User: The target is a DUF7683 domain-containing protein from Empedobacter, possibly just one domain of it, and the binder is a nanobody.

Target sequence: MQNLSRFIEEYDHSDDSLHNEFELEISTEQILTHLDNFILYDDDYPNEIYDSYRLTLQQIEKLKPFLKENTSLIAGFVKYSYFLTCYADSSK

Starting nanobody: QWQLVESGGGLVQAGGSLRLSCTASGFTSIIFRMGWYRQTAGNEREWVAFIYSSGGILYADSVKGRFTISRDNAKNTVYLQMNSLKPEDTAVYYCAAKVFDAGSPDGFKQYWGQGTPVTVSS

The two are predicted to dock like this:
Amino acid sequence: MQNLSRFIEEYDHSDDSLHNEFELEISTEQILTHLDNFILYDDDYPNEIYDSYRLTLQQIEKLKPFLKENTSLIAGFVKYSYFLTCYADSSK
Amino acid sequence: QWQLVESGGGLVQAGGSLRLSCTASGFTSIIFRMGWYRQTAGNEREWVAFIYSSGGILYADSVKGRFTISRDNAKNTVYLQMNSLKPEDTAVYYCAAKVFDAGSPDGFKQYWGQGTPVTVSS
């Protein structure tokens, strides 16, 4: 089992680049419990959320309570797309 | 113009090893994930192993402990080291790349290599 760091990632439509990342303090179980309409891809690992999932506004609002301290997100869907993603953390 | 070029397949006896490689080129958007699927005759493609740009690595339960995926960022190449091969591993192995695409409903598009046959004889 890998330790995972979880983020909301903000991608700019104009150049398809990663514009910003907003770190979450959230577990896999909390994601599955709190996100409405969250459907795991068939090629994601059971009980793990390793893949990247496009977020709706409603899903972002459900995730905001889990943002790390001093982190603020105001979603702008005209300019940006938002994804729930993770990074593998190799440190113990 | 994008390409996914696979190599390394072939015929091997059970218990043997093979190393597959896949080189990606010509993609204009971020490659979020690269990895391998496999397909036997009459069945759907099944995922085998993934490596994410973020560093995450996943294996299907049937290959865990026997297969190792790795990446050489300088060559934009992903490798699948397949050890302790079994006849059940016989399949066509496909390299796949999951690439950012804001126009898609899911925000990505999957690209496929041509496939490389692997045959494991008993």
């Amino acid at each position: 089992m890998q330790n995972l760091s979880r983020f909301i990632e903000e991608y700019d439509h104009s150049d398809d680049s990663l514009h910003n990342e907003f770190e979450l303090e959230i577990s896999t179980e909390q994601i599955l419990t709190h996100l409405d309409n969250f459907i795991l891809y068939d090629d994601d690992y059971p009980n793990e959320i390793y893949d990247s999932y496009r977020l709706t506004l409603q899903q972002i609002e459900k995730l905001k309570p889990f943002l790390k301290e001093n982190t603020s997100l105001i979603a702008g869907f005209v300019k940006y797309s938002y994804f729930l993603t993770c990074y593998a953390d190799s440190s113990k | 113009q994008w390409q996914l070029v696979e190599s390394g397949g072939g015929l091997v006896q059970a218990g043997g090893s093979l190393r597959l490689s896949c080189t990606a080129s010509g993609f204009t958007s971020i490659i979020f994930r690269m990895g391998w699927y496999r397909q036997t005759a009459g069945n759907e493609r099944e995922w085998v192993a993934f490596i994410y740009s973020s560093g995450g690595i996943l294996y299907a339960d049937s290959v865990k402990g026997r297969f190792t995926i790795s990446r050489d960022n300088a060559k934009n190449t992903v490798y699948l080291q397949m050890n302790s091969l079994k006849p059940e591993d016989t399949a066509v192995y496909y390299c796949a790349a999951k690439v950012f695409d804001a126009g898609s409903p899911d925000g990505f598009k999957q690209y496929w290599g041509q496939g490389t046959p692997v045959t494991v004889s008993s």

What does the site look like?

Advisor: It mixes acidic and aromatic residues. Target loops supply D43, Y45, Y50 and D51, while its strands supply Y11, D16 and F83. All structures and binding effects here are computed, not measured. Numbering runs sequentially along each chain, without an antibody scheme.

User: What does L58→I + K98→S do to the nanobody?

Advisor: L58 in CDR2 rests on target Y45 and Y50, and K98 in CDR3 forms a salt bridge with target D51. The variant ranks far lower than the start and has no reliable docked position. Losing the charge pair is a plausible cause, but the two substitutions are not separated here.

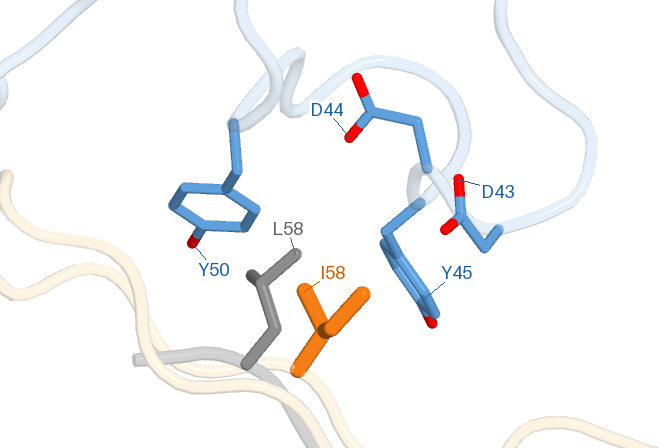
Binder L58→I beside target Y45 and Y50, with the old side chain gray, the new one orange and target residues blue. Only one of the repeated predictions is pictured each time, with dashes for its possible hydrogen bonds; only those that persist from model to model count as bonds in the text.

User: And F100→T?

Advisor: F100 in CDR3 lies against target Y11, D16 and F83. The substitution is expected to hurt. The complex becomes uncertain, perhaps because small, polar threonine covers this aromatic patch poorly.

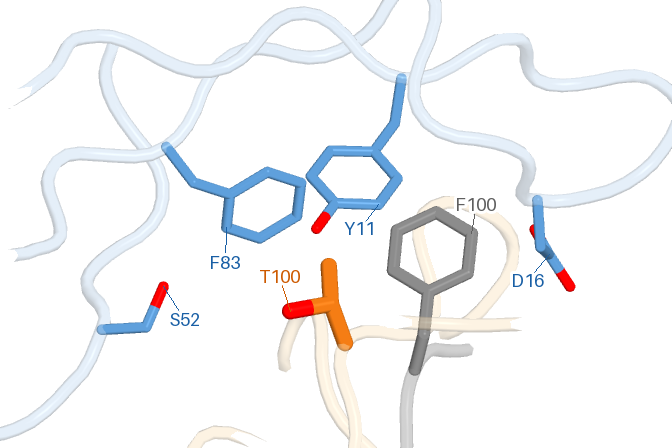
Binder F100→T near target Y11, D16 and F83.

User: What about S29→R + R33→P + F100→V?

Advisor: In CDR1, S29 hydrogen-bonds to target D16 and R33 pairs with target D43 and D51, while F100 covers the aromatic patch. This variant scores below the start, with no dependable placement. Proline removes a positive charge and restricts the backbone, though any of the three could contribute.

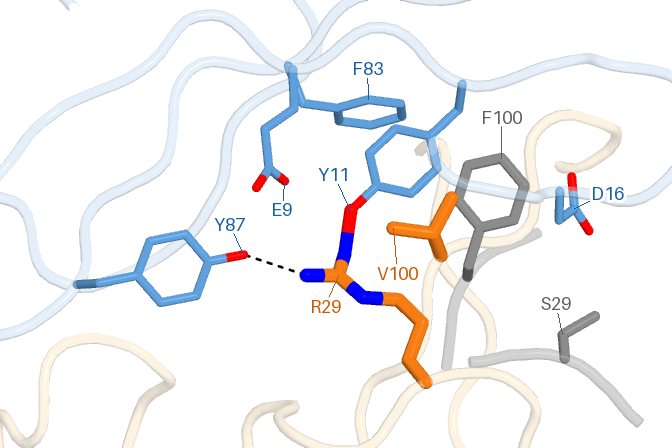
Binder F100→V and S29→R near target Y11, D16 and F83.

User: How does Y59→F fare?

Advisor: Y59 in CDR2 only grazes target Y45. The variant ranks about level with the start and is not kept. Phenylalanine grazes the same residue, and binder S54 gains a backbone hydrogen bond with target A88. The tyrosine hydroxyl seems dispensable.

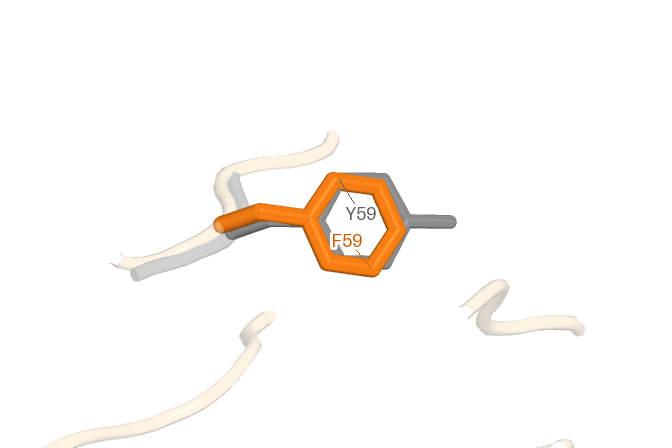
Binder Y59→F, with no target residue close enough to be drawn.

User: And F32→I + S54→G + L58→Y?

Advisor: F32 in CDR1 touches target S52. S54 in CDR2 hydrogen-bonds to the target's C86 backbone and touches its Y87, and L58 meets target Y45 and Y50. The combination is predicted to bind worse than the start. Its geometry is too uncertain to show why.

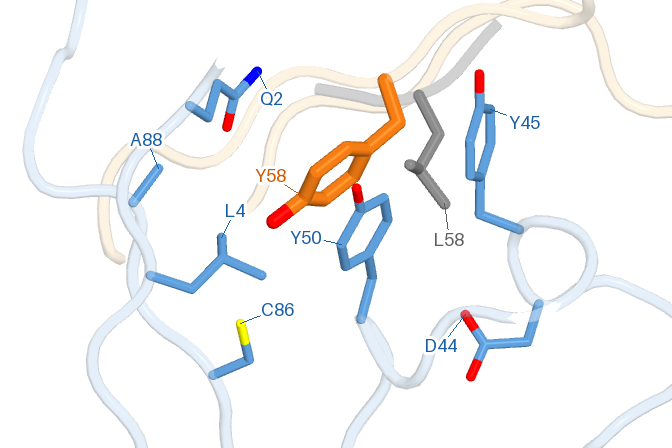
Binder L58→Y near target D44, Y45 and Y50.

User: What happens with I57→F?

Advisor: I57 in CDR2 hydrogen-bonds through its backbone to target Q2. The variant ranks higher and becomes the best design so far. F57 lacks that bond and merely brushes target Y50, so the contacts do not explain the gain.

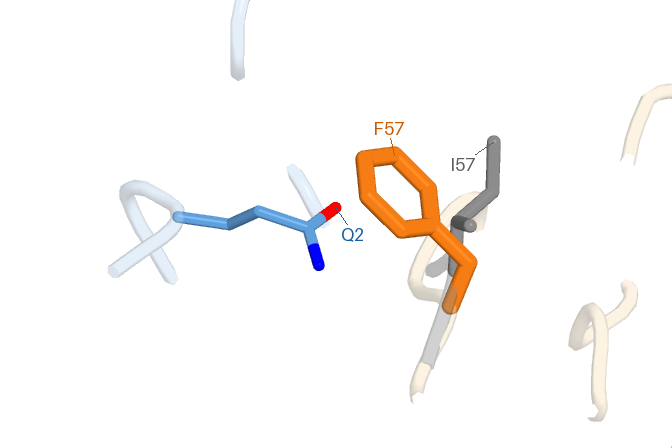
Binder I57→F beside target Q2.

User: From there, S29→G + F57→T?

Advisor: S29 touches and hydrogen-bonds to target D16, and F57 brushes target Y50. The pair is expected to hurt, so F57 stays. G29 has no lasting contact, T57 still brushes Y50, and binder P105 gains a backbone bond to target R54. Losing either the serine's bond or the ring could be responsible.

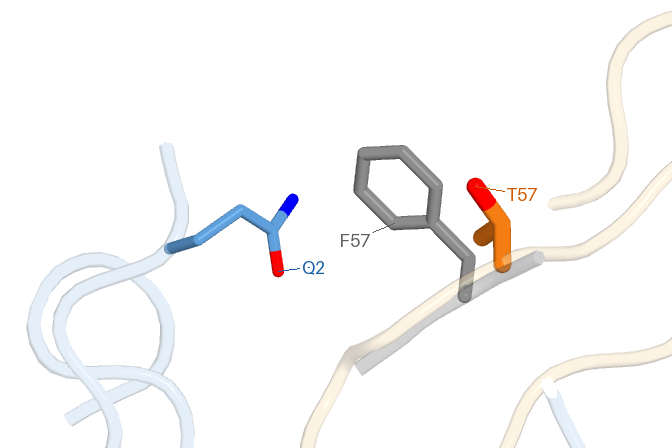
Binder F57→T beside target Q2.

User: What about F57→I + A102→L?

Advisor: F57 has its marginal contact with target Y50, and A102 in CDR3 makes only a backbone hydrogen bond to target R54. This variant is predicted to bind far better and becomes the best design so far.

L102 keeps that bond and nestles against target Y11, H13, D16 and F83, while I57 makes no stable contact. Binder F32 gains contact with target D51, and binder P105 bonds to target R54. Binder S29 loses its bond to target D16, and binder I30 and F32 leave target Y11. With I57 restored, A102→L is the only difference from the start, so it earns the credit. Leucine probably buries surface that alanine cannot reach.

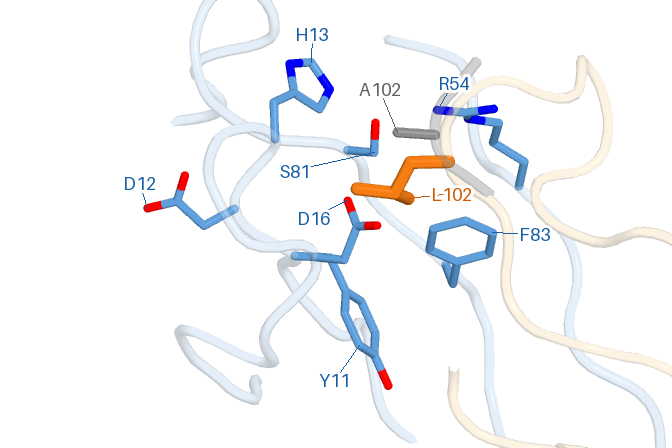
Binder A102→L among target Y11, H13, D16, R54 and F83.

User: And F108→V?

Advisor: F108 in CDR3 now sits against target S52 and F83. The variant scores far below the best design so far. Valine reaches only F83, the nanobody shifts, and binder F32 loses target D51. The large ring likely helps set the binding orientation.

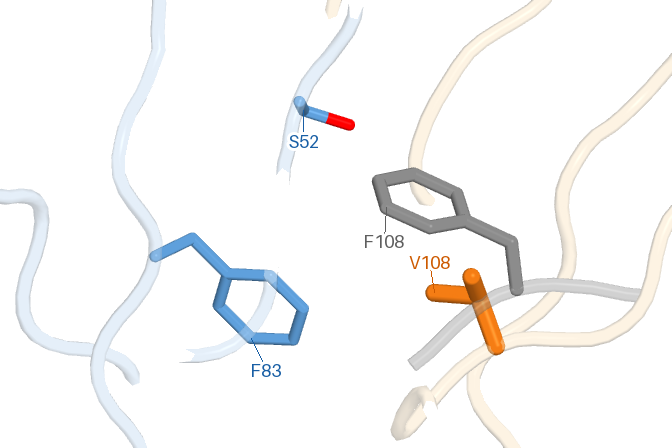
Binder F108→V beside target S52 and F83.

User: How about F32→L + Y52→I?

Advisor: F32 contacts target D51 and S52, and Y52 in CDR2 contacts target Y50 and D51. The pair ranks far lower, and no convincing complex emerges. Removing two rings from around the same target loop may leave it poorly covered.

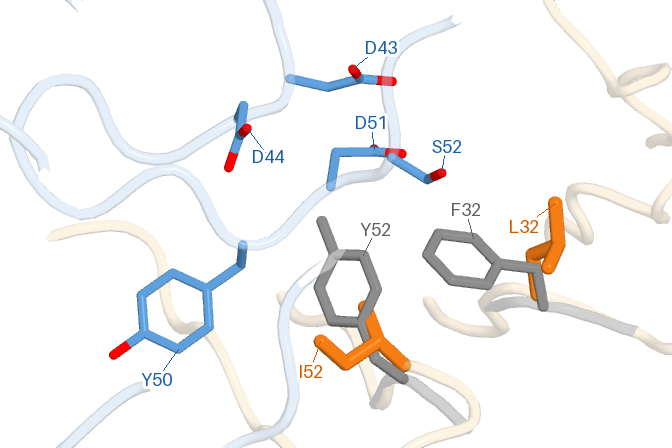
Binder Y52→I and F32→L, overlaid on the earlier design's pose, near target Y50, D51 and S52.

User: What does F32→I + S54→G + L58→Y do with L102 present?

Advisor: F32 touches target D51 and S52, S54 engages target C86, Y87 and A88, and L58 rests on target Y45 and Y50. Predicted binding is far worse than for the best design so far. I32 only skims its partners, and G54 keeps just the backbone bond with A88. Y58 retains both contacts and bonds to the target's D43 backbone, but binder L102 loses target Y11. The added hydrogen bond apparently cannot offset the lost packing.

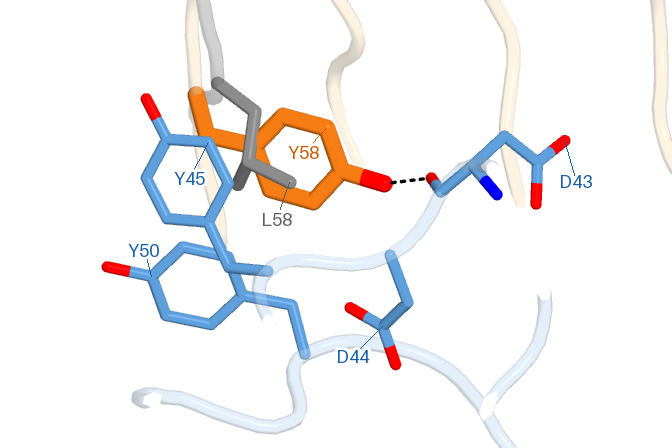
Binder L58→Y near target D43, Y45 and Y50.

User: And F32→I + S54→G + F100→I?

Advisor: F32 and S54 start with those same contacts, and F100 lies on target Y11, D16 and F83. This variant scores above the best design so far and replaces it.

I32 again skims target D51 and S52, G54 makes backbone bonds to target A88 and S91, and I100 touches target Y11 and D16. Binder S29 regains its bond to target D16, binder L58 reaches target D44, and binder D101 comes near the like-charged target D16. Glycine may let the backbone settle against the target. Yet F32→I + S54→G ranks lower both times it accompanies L58→Y, so tyrosine there may be costly, or I100 helpful, or both.

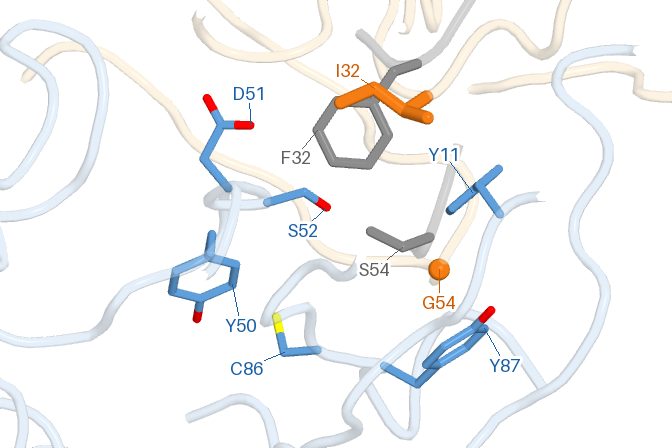
Binder S54→G and F32→I near target D51, S52, C86 and Y87.

User: What about Y52→H + I57→T + L102→P?

Advisor: Y52 touches target Y50 and D51 and now hydrogen-bonds to the latter. I57 again bonds to target Q2, and L102 covers the patch around target Y11. Together the substitutions are expected to hurt badly. H52 keeps its packing without the hydrogen bond, T57 has no persistent contact, and P102 loses target H13. Binder I100 gains target F83, but binder F50, G54 and Y59 lose links to target D43, A88 and Y45, respectively. This suggests a broad loosening that cannot be assigned to one substitution.

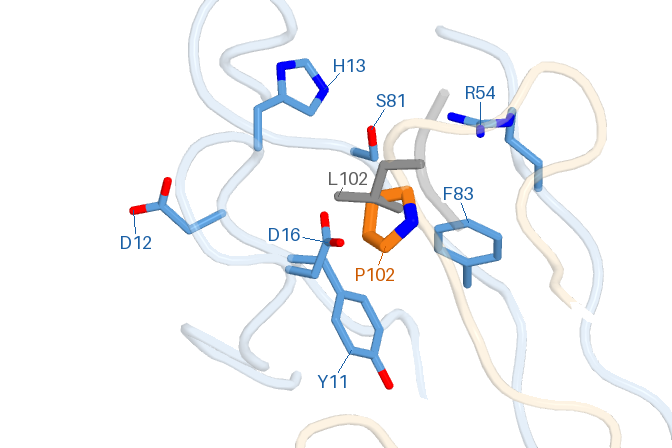
Binder L102→P among target Y11, H13, D16 and F83.

User: And R33→K + I57→L + Y59→R?

Advisor: R33 forms salt bridges with target D43 and D51, while the backbones of I57 and Y59 bond to target Q2 and Y45, respectively. The variant ranks lower. K33 keeps both bridges and presses against D51, R59 keeps its backbone bond, and L57 only grazes target Q2 and Y50. The cause is unclear, since I57→F also loses the Q2 bond yet ranks higher.

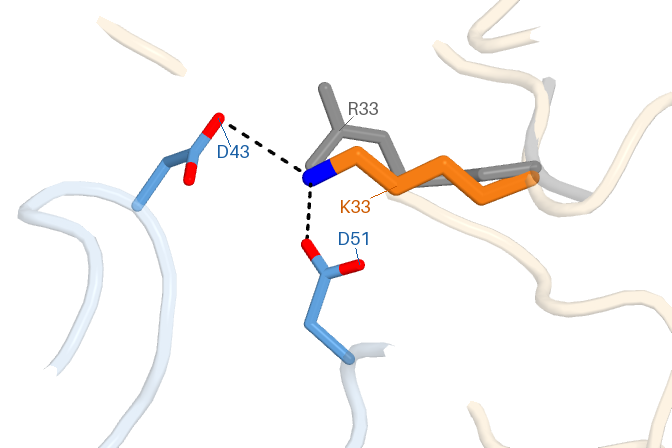
Binder R33→K beside target D43 and D51.

User: How does L102→I compare?

Advisor: L102 contacts target Y11, H13, D16 and F83, with a backbone bond to target R54. Predicted binding is about the same, so leucine stays. Isoleucine keeps all of these and adds target S81 and a backbone bond to D16, while binder S29 loses its own D16 bond. Either side chain seems to fill the space.

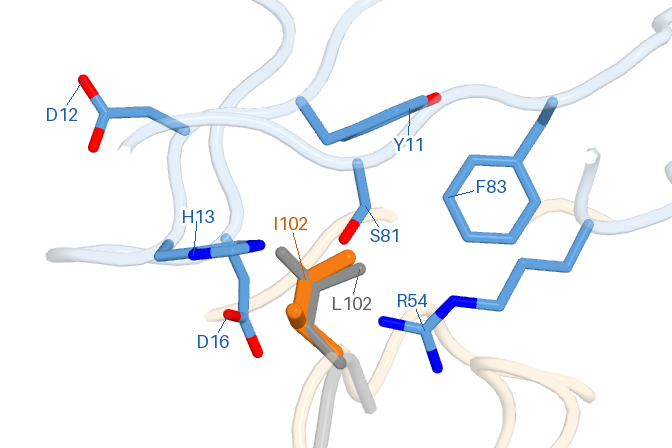
Binder L102→I among target Y11, H13, D16, S81 and F83.

User: And L58→I alone?

Advisor: L58 rests on target D44, Y45 and Y50. The ranking is essentially unchanged, and leucine is retained. Isoleucine loses D44 but holds both tyrosines. This points to K98→S as the likelier problem in the first variant, although the surrounding design differs.

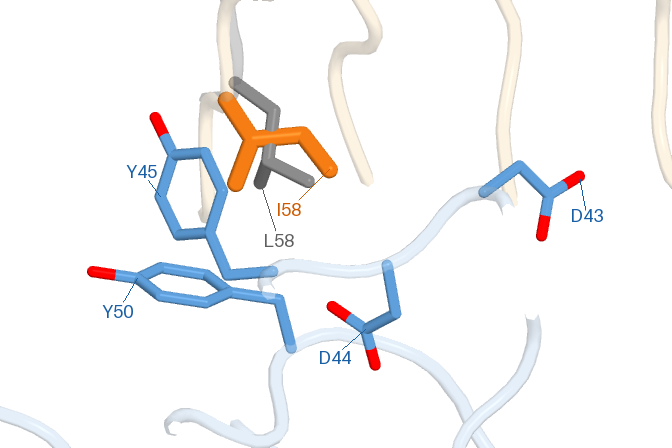
Binder L58→I near target D44, Y45 and Y50.

User: Which design is best overall?

Advisor: It is the starting nanobody with F32→I + S54→G + F100→I + A102→L. It is predicted to bind far better than the start, with a confidently modelled interface.

Final sequence: QWQLVESGGGLVQAGGSLRLSCTASGFTSIIIRMGWYRQTAGNEREWVAFIYSGGGILYADSVKGRFTISRDNAKNTVYLQMNSLKPEDTAVYYCAAKVIDLGSPDGFKQYWGQGTPVTVSS

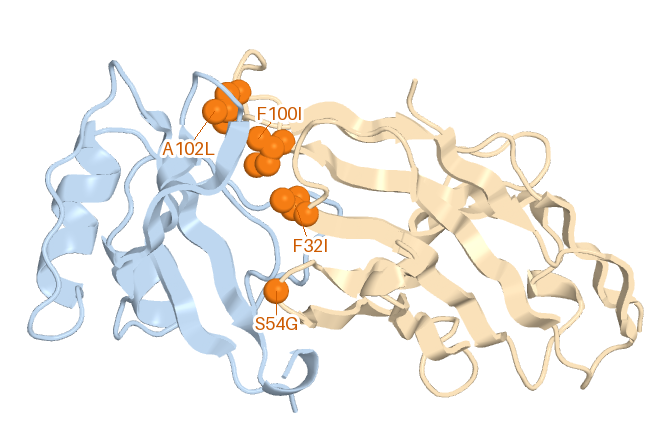
The final complex, with the target pale blue, the binder pale orange and side chains that differ from the start as orange spheres.

User: What does this target want from a binder?

Advisor: The predictions favor hydrophobic CDR3 side chains over the patch around target Y11, H13 and F83. The clearest preferences are leucine or isoleucine at binder position 102 and phenylalanine at 108. Position 100 takes phenylalanine or, alongside I32 and G54, isoleucine.

At the acidic loop, the favored designs keep binder R33 against target D43 and D51, K98 against D51, and Y52 against target Y50 and D51, though that evidence comes from combined substitutions. Leucine or isoleucine at binder position 58 covers target Y45 and Y50. Framework Y37, W47 and F50 also meet target D43 but are never varied.

The predictions argue against shrinking binder F108 to valine, placing threonine at 100 or leaving alanine at 102. More tentatively, they disfavor removing the positive charges, replacing Y52, putting tyrosine at 58, or introducing proline at 33 or 102.